# Refining a nanobody against a putative quinol monooxygenase

The target is a putative quinol monooxygenase from Actinomycetes. The site spans a helical stretch and neighboring strands, with several acidic side chains and exposed backbone. None of these nanobodies has been made or assayed, so all structures and binding effects are predictions.

Target: MASISPAQPGKVIRFTAKPGRGDELFALCADASARSSAVDRSIISRSEDDPDTMWAMEWFISDEALAAQDADPSWDAVHEEIGALVTDYESVNVRAVYSHL

Starting nanobody: EVQLVESGGGLVQPGRSLTLSCAASGFNFIVYAMGWYRQAPGKQRELVAAIGNRETYYADSVKGRFTISRDNAKNSIYLQMNSLRPEDTALYYCAKARNLQLGTDGPENVSYWGQGTQVTVSS

Here is the predicted structure of the unmutated complex.
């Protein structure tokens, strides 16, 4: 497919759920990721030390696809559902420089 | 109900400073990027500064003069505006981003707007 995969845009996100709500948060995030046409690859993991904390690593098809999703109001409801479960949050924007698949 | 209430606008002379505040309620503040936009008469609303959990963004016209900050304990963002110029005159709006993190800039990325606070820089 893409023989050139320049620095693909991505996000590394940590969410901490309300105590005991980690399963619910994980399910919402995984479902949202699976439905997104902008997401190319996604790995969503739970912290072994805290089951209410998860890390999402997502890579997007392009800057344009990410920008289009960011502006799309049809995601507002799921963002609010996820946000209502979260007590702490970190996010960084990244660019892929190497992958071993 | 989402509410964004701006304050701190006013009339100031060029070269002076103002601090704008925005108190937010009705949503989980910590998970959303927030921003300040401004609109001068006859112009489109433009992004001035945005803030996520770790990252900030500034329009080129305000870099080095304006500083955005957030206080998650008070559900508030602030805009420190130094070295004000007549071209900074505008209605300043607090904005809640549509997504959970700092995205592309522009008003299409805003899900809720405040009512605005007027800043006038004039001799």
């Amino acid at each position: 497919m893409a023989s050139i995969s320049p620095a693909q845009p991505g996000k590394v996100i940590r969410f901490t759920a309300k105590p005991g709500r980690g399963d619910e948060l994980f399910a919402l995030c995984a479902d949202a990721s699976a439905r997104s046409s902008a997401v190319d690859r996604s790995i969503i993991s739970r912290s072994e030390d805290d089951p209410d904390t998860m890390w999402a690593m997502e890579w997007f098809i392009s800057d344009e696809a990410l920008a289009a999703q960011d502006a799309d109001p049809s995601w507002d409801a799921v963002h609010e559902e996820i946000g209502a479960l979260v007590t702490d949050y970190e996010s960084v924007n990244v660019r892929a420089v190497y992958s071993h698949l | 109900e989402v509410q964004l209430v701006e304050s701190g606008g006013g009339l100031v002379q060029p070269g002076r400073s103002l601090t704008l505040s925005c108190a937010a309620s009705g949503f989980n503040f910590i998970v959303y990027a927030m921003g300040w936009y401004r609109q001068a008469p006859g112009k489109q609303r433009e992004l001035v500064a945005a803030i996520g959990n770790r990252e900030t963004y500034y329009a080129d016209s305000v870099k080095g003069r304006f500083t955005i900050s957030r206080d998650n304990a008070k559900n508030s963002i602030y805009l420190q505006m130094n070295s004000l110029r007549p071209e900074d005159t505008a209605l300043y709006y607090c904005a809640k981003a549509r997504n959970l993190q700092l995205g592309t800039d522009g008003p299409e990325n805003v899900s809720y707007w405040g009512q605005g606070t007027q800043v006038t820089v004039s001799s």

Numbering is sequential along each chain, with no antibody scheme. Initially, CDR1 lies against target G83, V86 and Y89, CDR2 meets the strand around E90, and CDR3 reaches from the helical stretch to F15 and S91. Replacements are always in the nanobody, and each variant is built on and compared with the best design so far.

## 1. L102Y

L102 in CDR3 only grazes target K11 and N93. With tyrosine, the design scores about the same, so leucine stays. The ring merely brushes N93, suggesting that the added bulk finds little to grip.

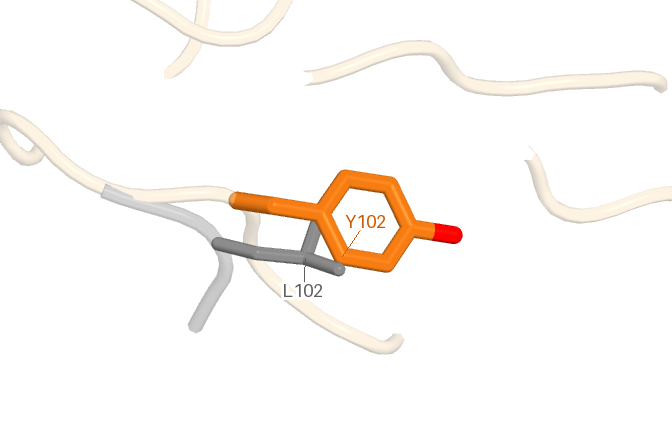
L102Y, with the old side chain gray and the new one orange; target residues, blue in other close-ups, are too distant to draw. The close-ups each come from a single predicted structure, whose polar contacts are dashed; the description keeps to bonds found in a majority of the models.

## 2. S111R

S111 in CDR3 lightly touches target D76. The variant comes out behind in the prediction and is dropped. Arginine forms a salt bridge with D76, but the nanobody's R98 loses its backbone hydrogen bond to target H79, and packing against target A67 and A71 is reduced. R98 already pairs with D76, so a second arginine may disturb the loop.

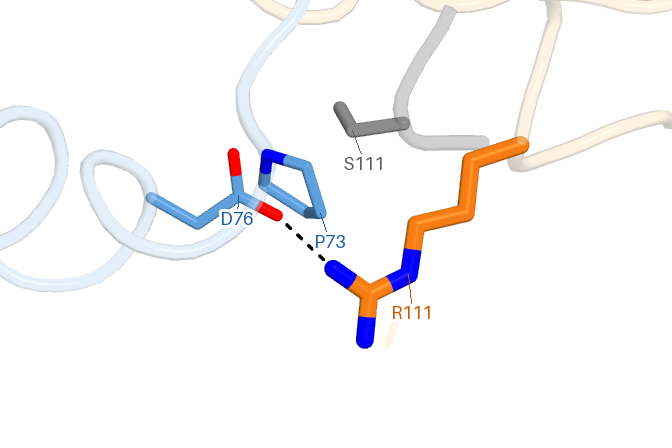
S111R beside target P73 and D76.

## 3. Q101G

Q101 in CDR3 rests against target K11 and S91 and hydrogen bonds to S91. Glycine scores above it and is carried forward. The backbone hydrogen bond to target Y89 passes from L100 to G101, while the nanobody's I30 gains contact with target D88 and its N109 bonds to the backbone of A71. Glycine's flexibility probably lets the loop settle against the strand.

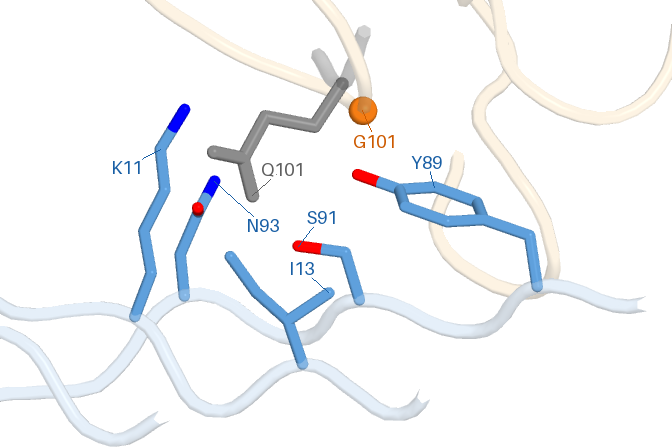
Q101G among target K11, Y89, S91 and N93.

## 4. I30V+R98K

I30 in CDR1 contacts target T87 and D88. R98 in CDR3 lies along target A71, P73 and D76, pairs with D76, and bonds to H79 through its backbone. This variant is far inferior by the score and is discarded.

Valine hardly reaches T87. Lysine keeps the salt bridge but loses the A71, P73 and H79 contacts. Charge alone may not substitute for arginine's shape, though either replacement could be responsible.

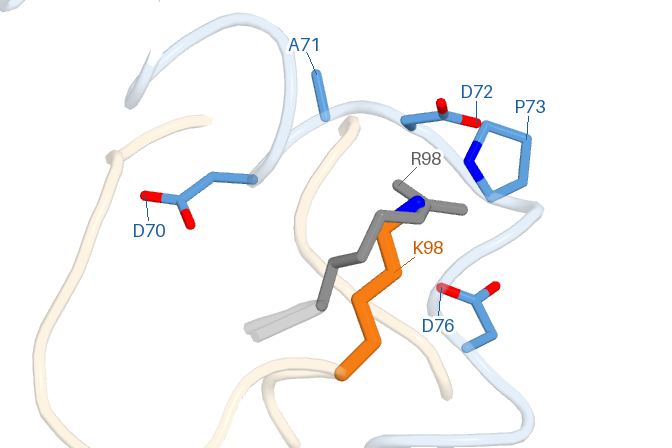
R98K with target A71, P73 and D76.

## 5. L102E+N109S

In CDR3, the backbone of L102 bonds to target N93, while N109 touches target D70 and bonds to the A71 backbone. The prediction is essentially unchanged, and neither replacement is kept. Both new side chains make only glancing contacts, perhaps offset by a new hydrogen bond from the nanobody's N99 to target H79.

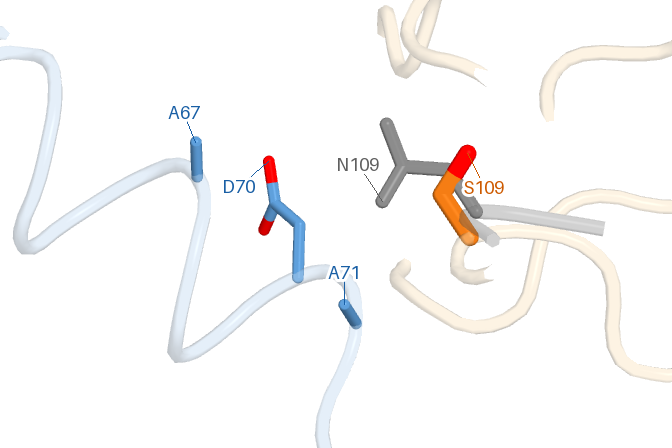
N109S near target A67, D70 and A71.

## 6. N53D+T104I

N53 in CDR2 bonds to the backbone of target Y89 and S91 and touches E90. T104 in CDR3 contacts target A67 and bonds to D70. The pair scores roughly level, leaving the best design so far in place.

Aspartate sits near the like charge of target D88, isoleucine has no steady partner, and the nanobody's R54 loses its salt bridge to E90. New contacts from N99 and L102 to target H79 and D70 may compensate, but the tie is not clearly explained.

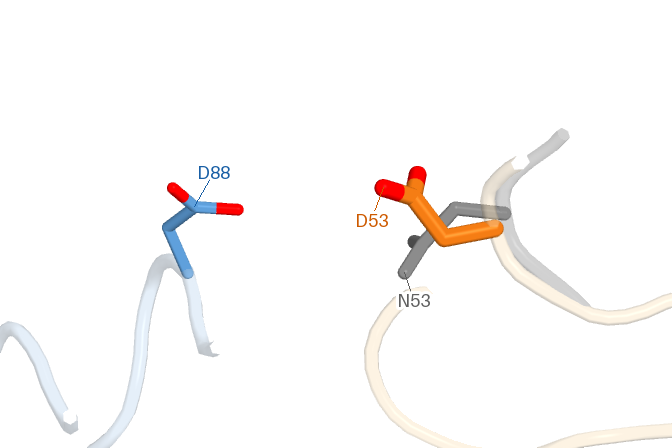
N53D near target D88, with the old nanobody overlaid on the new pose.

## 7. N53M+N109L

Both asparagines bond to target backbone, N53 at Y89 and S91 and N109 at A71. The variant comes out ahead in the prediction, and both replacements are kept.

The nanobody shifts, with methionine against target D88 and Y89 and leucine against D70. Its R54 now pairs with target D88, although close to the positive R14. Nonpolar packing may suit this new position, but neither replacement can be credited alone.

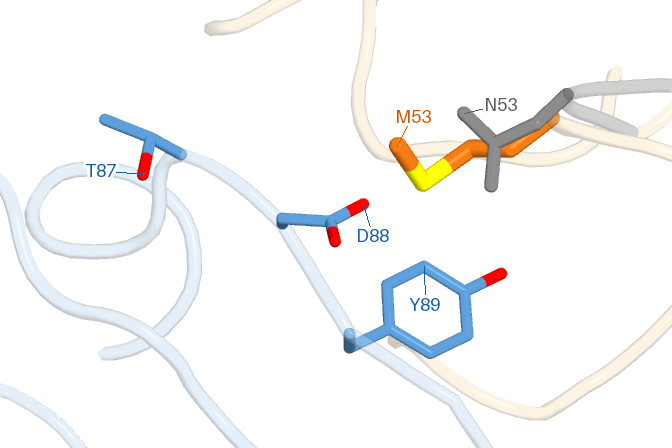
N53M beside target T87, D88 and Y89, with the old nanobody overlaid on the new pose.

## 8. S111N

S111 still just reaches target D76. Asparagine makes no real difference to the score, so serine stays. It skims target D76 and E80, apparently too lightly to matter.

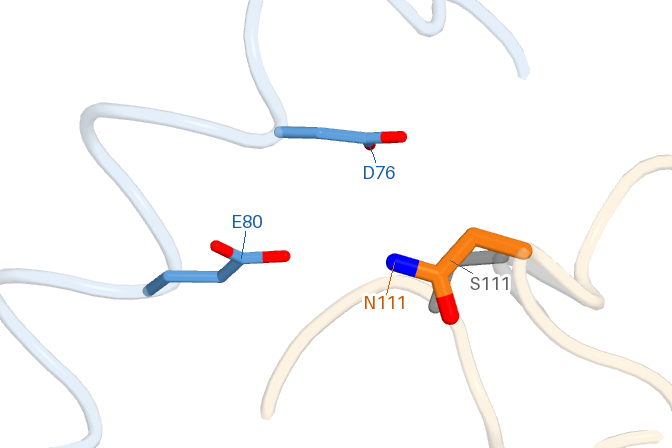
S111N near target D76 and E80.

## 9. I30R+Y32F+G103I+S111N

In CDR1, I30 now only brushes target T87, and Y32 bonds to the H79 backbone. In CDR3, G103 has no stable contact and S111 grazes target D76. Together the replacements score above the best design so far, and all four are adopted.

R30 bonds to the T87 backbone, F32 lies against target E80 and G83, and N111 rests on D76. I103 still lacks a steady partner. The nanobody's K96 also gains a salt bridge with E80. A closer fit along the helix is a plausible reason, though the individual contributions are unresolved.

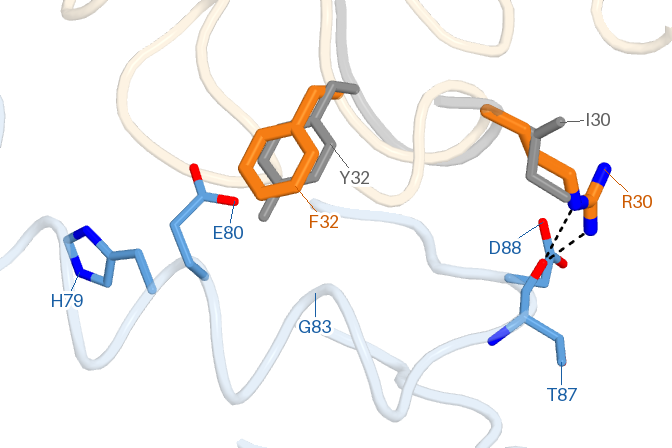
Y32F and I30R with target H79, E80, G83 and T87.

## 10. N28F+F32Y+E108L+N111Y

N28 in CDR1 bonds to the backbone of target G83 and V86. F32 contacts target E80 and G83, while E108 and N111 in CDR3 touch A71 and D76, respectively. The variant falls far behind in the prediction and is dropped.

It cannot be placed reliably on the target, so its contacts are unknown. Phenylalanine cannot make asparagine's side-chain hydrogen bonds, and the larger rings may crowd the interface.

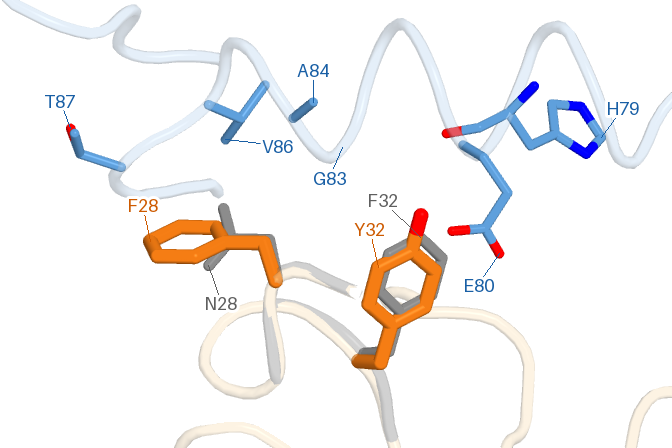
N28F and F32Y overlaid on the earlier pose, near target E80, G83 and V86.

## 11. E108R+L109I

These CDR3 neighbors rest on target A71 and D70, respectively. The pair is inferior by the score and is not kept. Both contacts persist, while the nanobody's N99 switches its hydrogen bond from target H79 to D70. The contacts do not readily explain the decline, and adding positive charge near an acidic patch is evidently no guarantee of a gain.

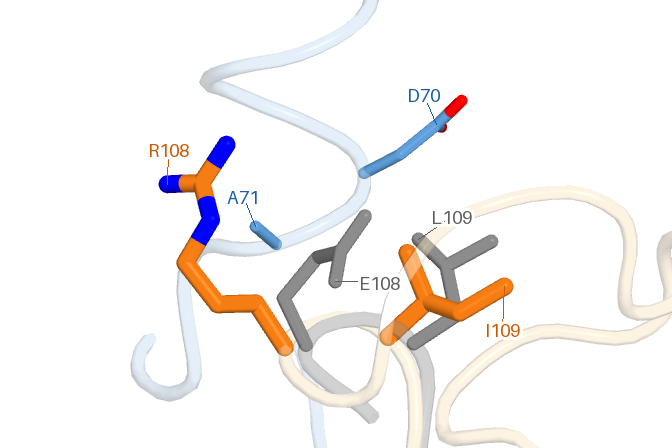
L109I and E108R beside target D70 and A71.

## 12. N28S+F32K+R98H+L100I

N28 bonds to target G83 and V86, F32 covers E80 and G83, and R98 pairs with D76. L100 in CDR3 nestles against target F15, G83 and Y89. Scoring far below the best design so far, this variant is rejected.

No dependable binding arrangement emerges. Histidine is shorter than arginine and mostly neutral, so it probably loses the salt bridge, but three other interface positions change too.

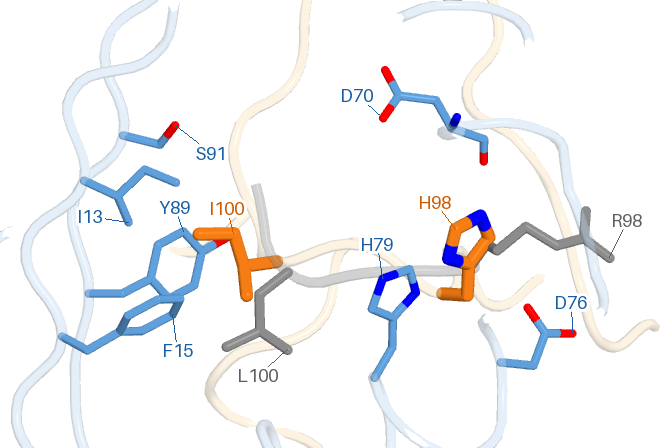
R98H and L100I overlaid on the earlier pose, with target F15, D76, H79 and Y89.

## 13. V31M+R54N+R98H+L109F

V31 in CDR1 fits against target G83, V86 and Y89. R54 and R98 pair with target D88 and D76, and L109 touches D70. The result is far inferior by the score, and nothing is retained.

The modelled placement is too uncertain to give contacts. Removing two salt-bridging arginines while enlarging two packing residues could spoil both charge and shape matching.

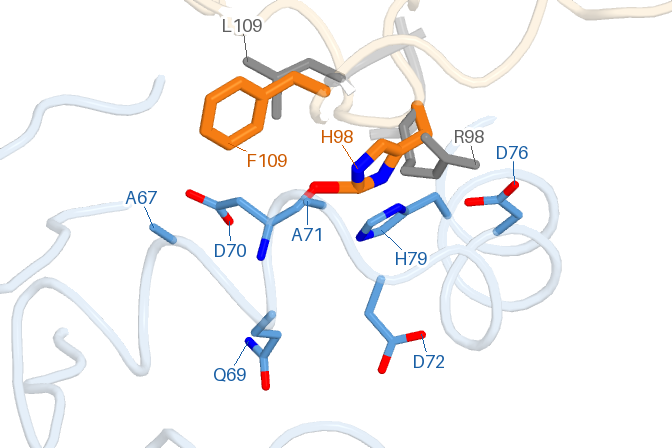
R98H and L109F near target D70, A71, D76 and H79.

## 14. F32V+R98S+L102I+E108M

F32 contacts target E80 and G83, and R98 spans A71, P73 and D76. L102 now lies on target D70, and E108 on A71. The prediction puts this variant far behind, and it is set aside.

Again there is no trustworthy pose. Valine and serine may be too short to reach the helical surface, though neither is tested alone.

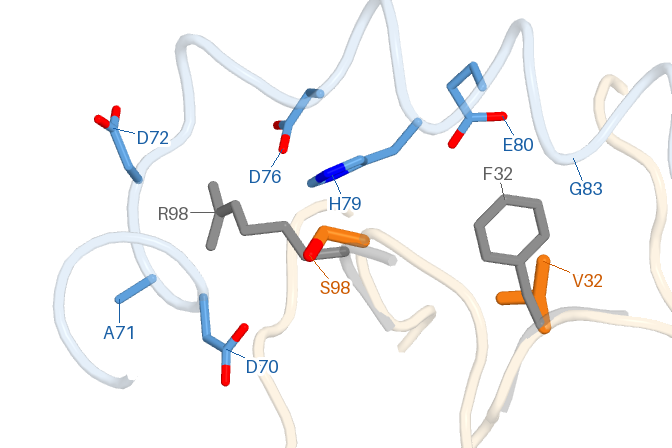
R98S and F32V overlaid on the earlier pose, near target A71, D76, E80 and G83.

## 15. M53L+N111K

M53 lies against target D88 and Y89, and N111 against D76. The variant scores below the best design so far and is dropped.

Leucine keeps only the Y89 contact. Lysine pairs with D76, but the nanobody's R98 trades packing on target A71 and P73 for hydrogen bonds to nearby backbone, and L100 leaves target F15. As with S111R, another positive partner for D76 may unsettle CDR3, although M53L could also contribute.

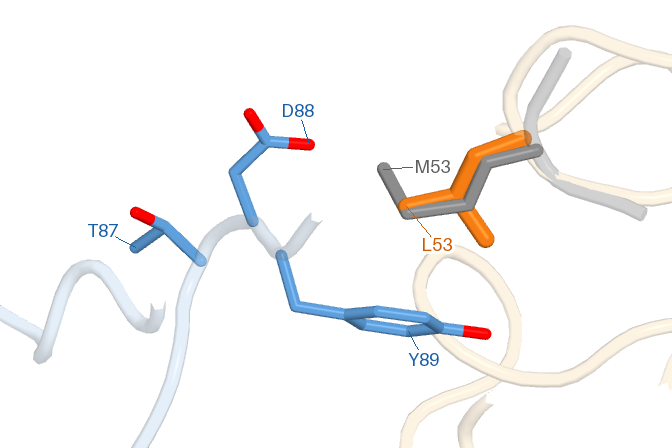
M53L beside target T87, D88 and Y89.

## 16. M53Q+L102K+D105A+G106R

M53 contacts target D88 and Y89, and L102 contacts D70. D105 and G106 in CDR3 have no lasting partners. This combination comes out behind in the prediction and is not adopted.

Glutamine bonds to the Y89 backbone, lysine only skims target S91 and N93, arginine grazes A67, and alanine stays unengaged. L100 loses target F15 while gaining H79 and I82. The lost packing may outweigh the new contacts.

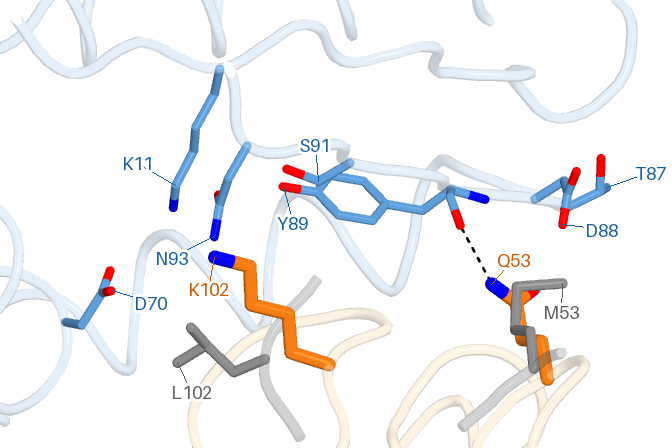
M53Q and L102K with target D70, D88, Y89, S91 and N93.

## The final design and what the target favors

Variant 9 is the overall best and scores far above the starting nanobody. It carries I30R+Y32F+N53M+Q101G+G103I+N109L+S111N, and its interface is predicted with confidence.

Final nanobody: EVQLVESGGGLVQPGRSLTLSCAASGFNFRVFAMGWYRQAPGKQRELVAAIGMRETYYADSVKGRFTISRDNAKNSIYLQMNSLRPEDTALYYCAKARNLGLITDGPELVNYWGQGTQVTVSS

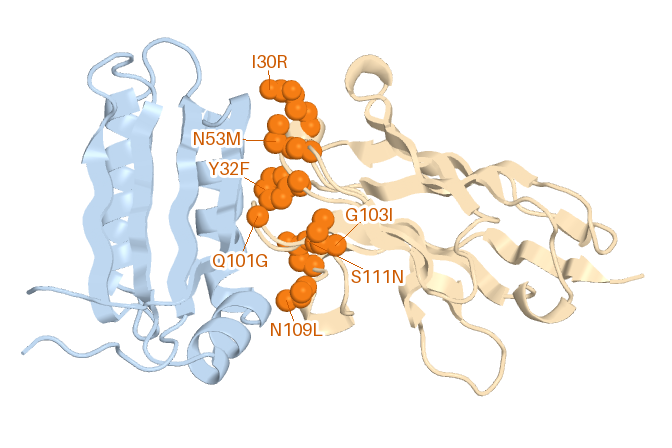
The final complex, with the target pale blue, the nanobody pale orange and side chains that differ from the start as orange spheres.

Along the helical stretch, the predictions favor an arginine at nanobody position 98 that both pairs with target D76 and packs beside it. Every variant replacing it falls far behind, though always with other replacements present. Around it, F32 and K96 meet target E80, N99 bonds to H79, and leucines at 102 and 109 cover D70.

Toward the strands, the favored design has glycine at 101, the only replacement to improve the score alone, and nonpolar V31, M53 and L100 around target Y89. N28 and R30 supply hydrogen bonds to target backbone, and R54 pairs with target D88.

The predictions argue against a positive side chain at 111 and against changing several central contacts at once. On this acidic site, they favor salt bridges that leave the surrounding packing intact.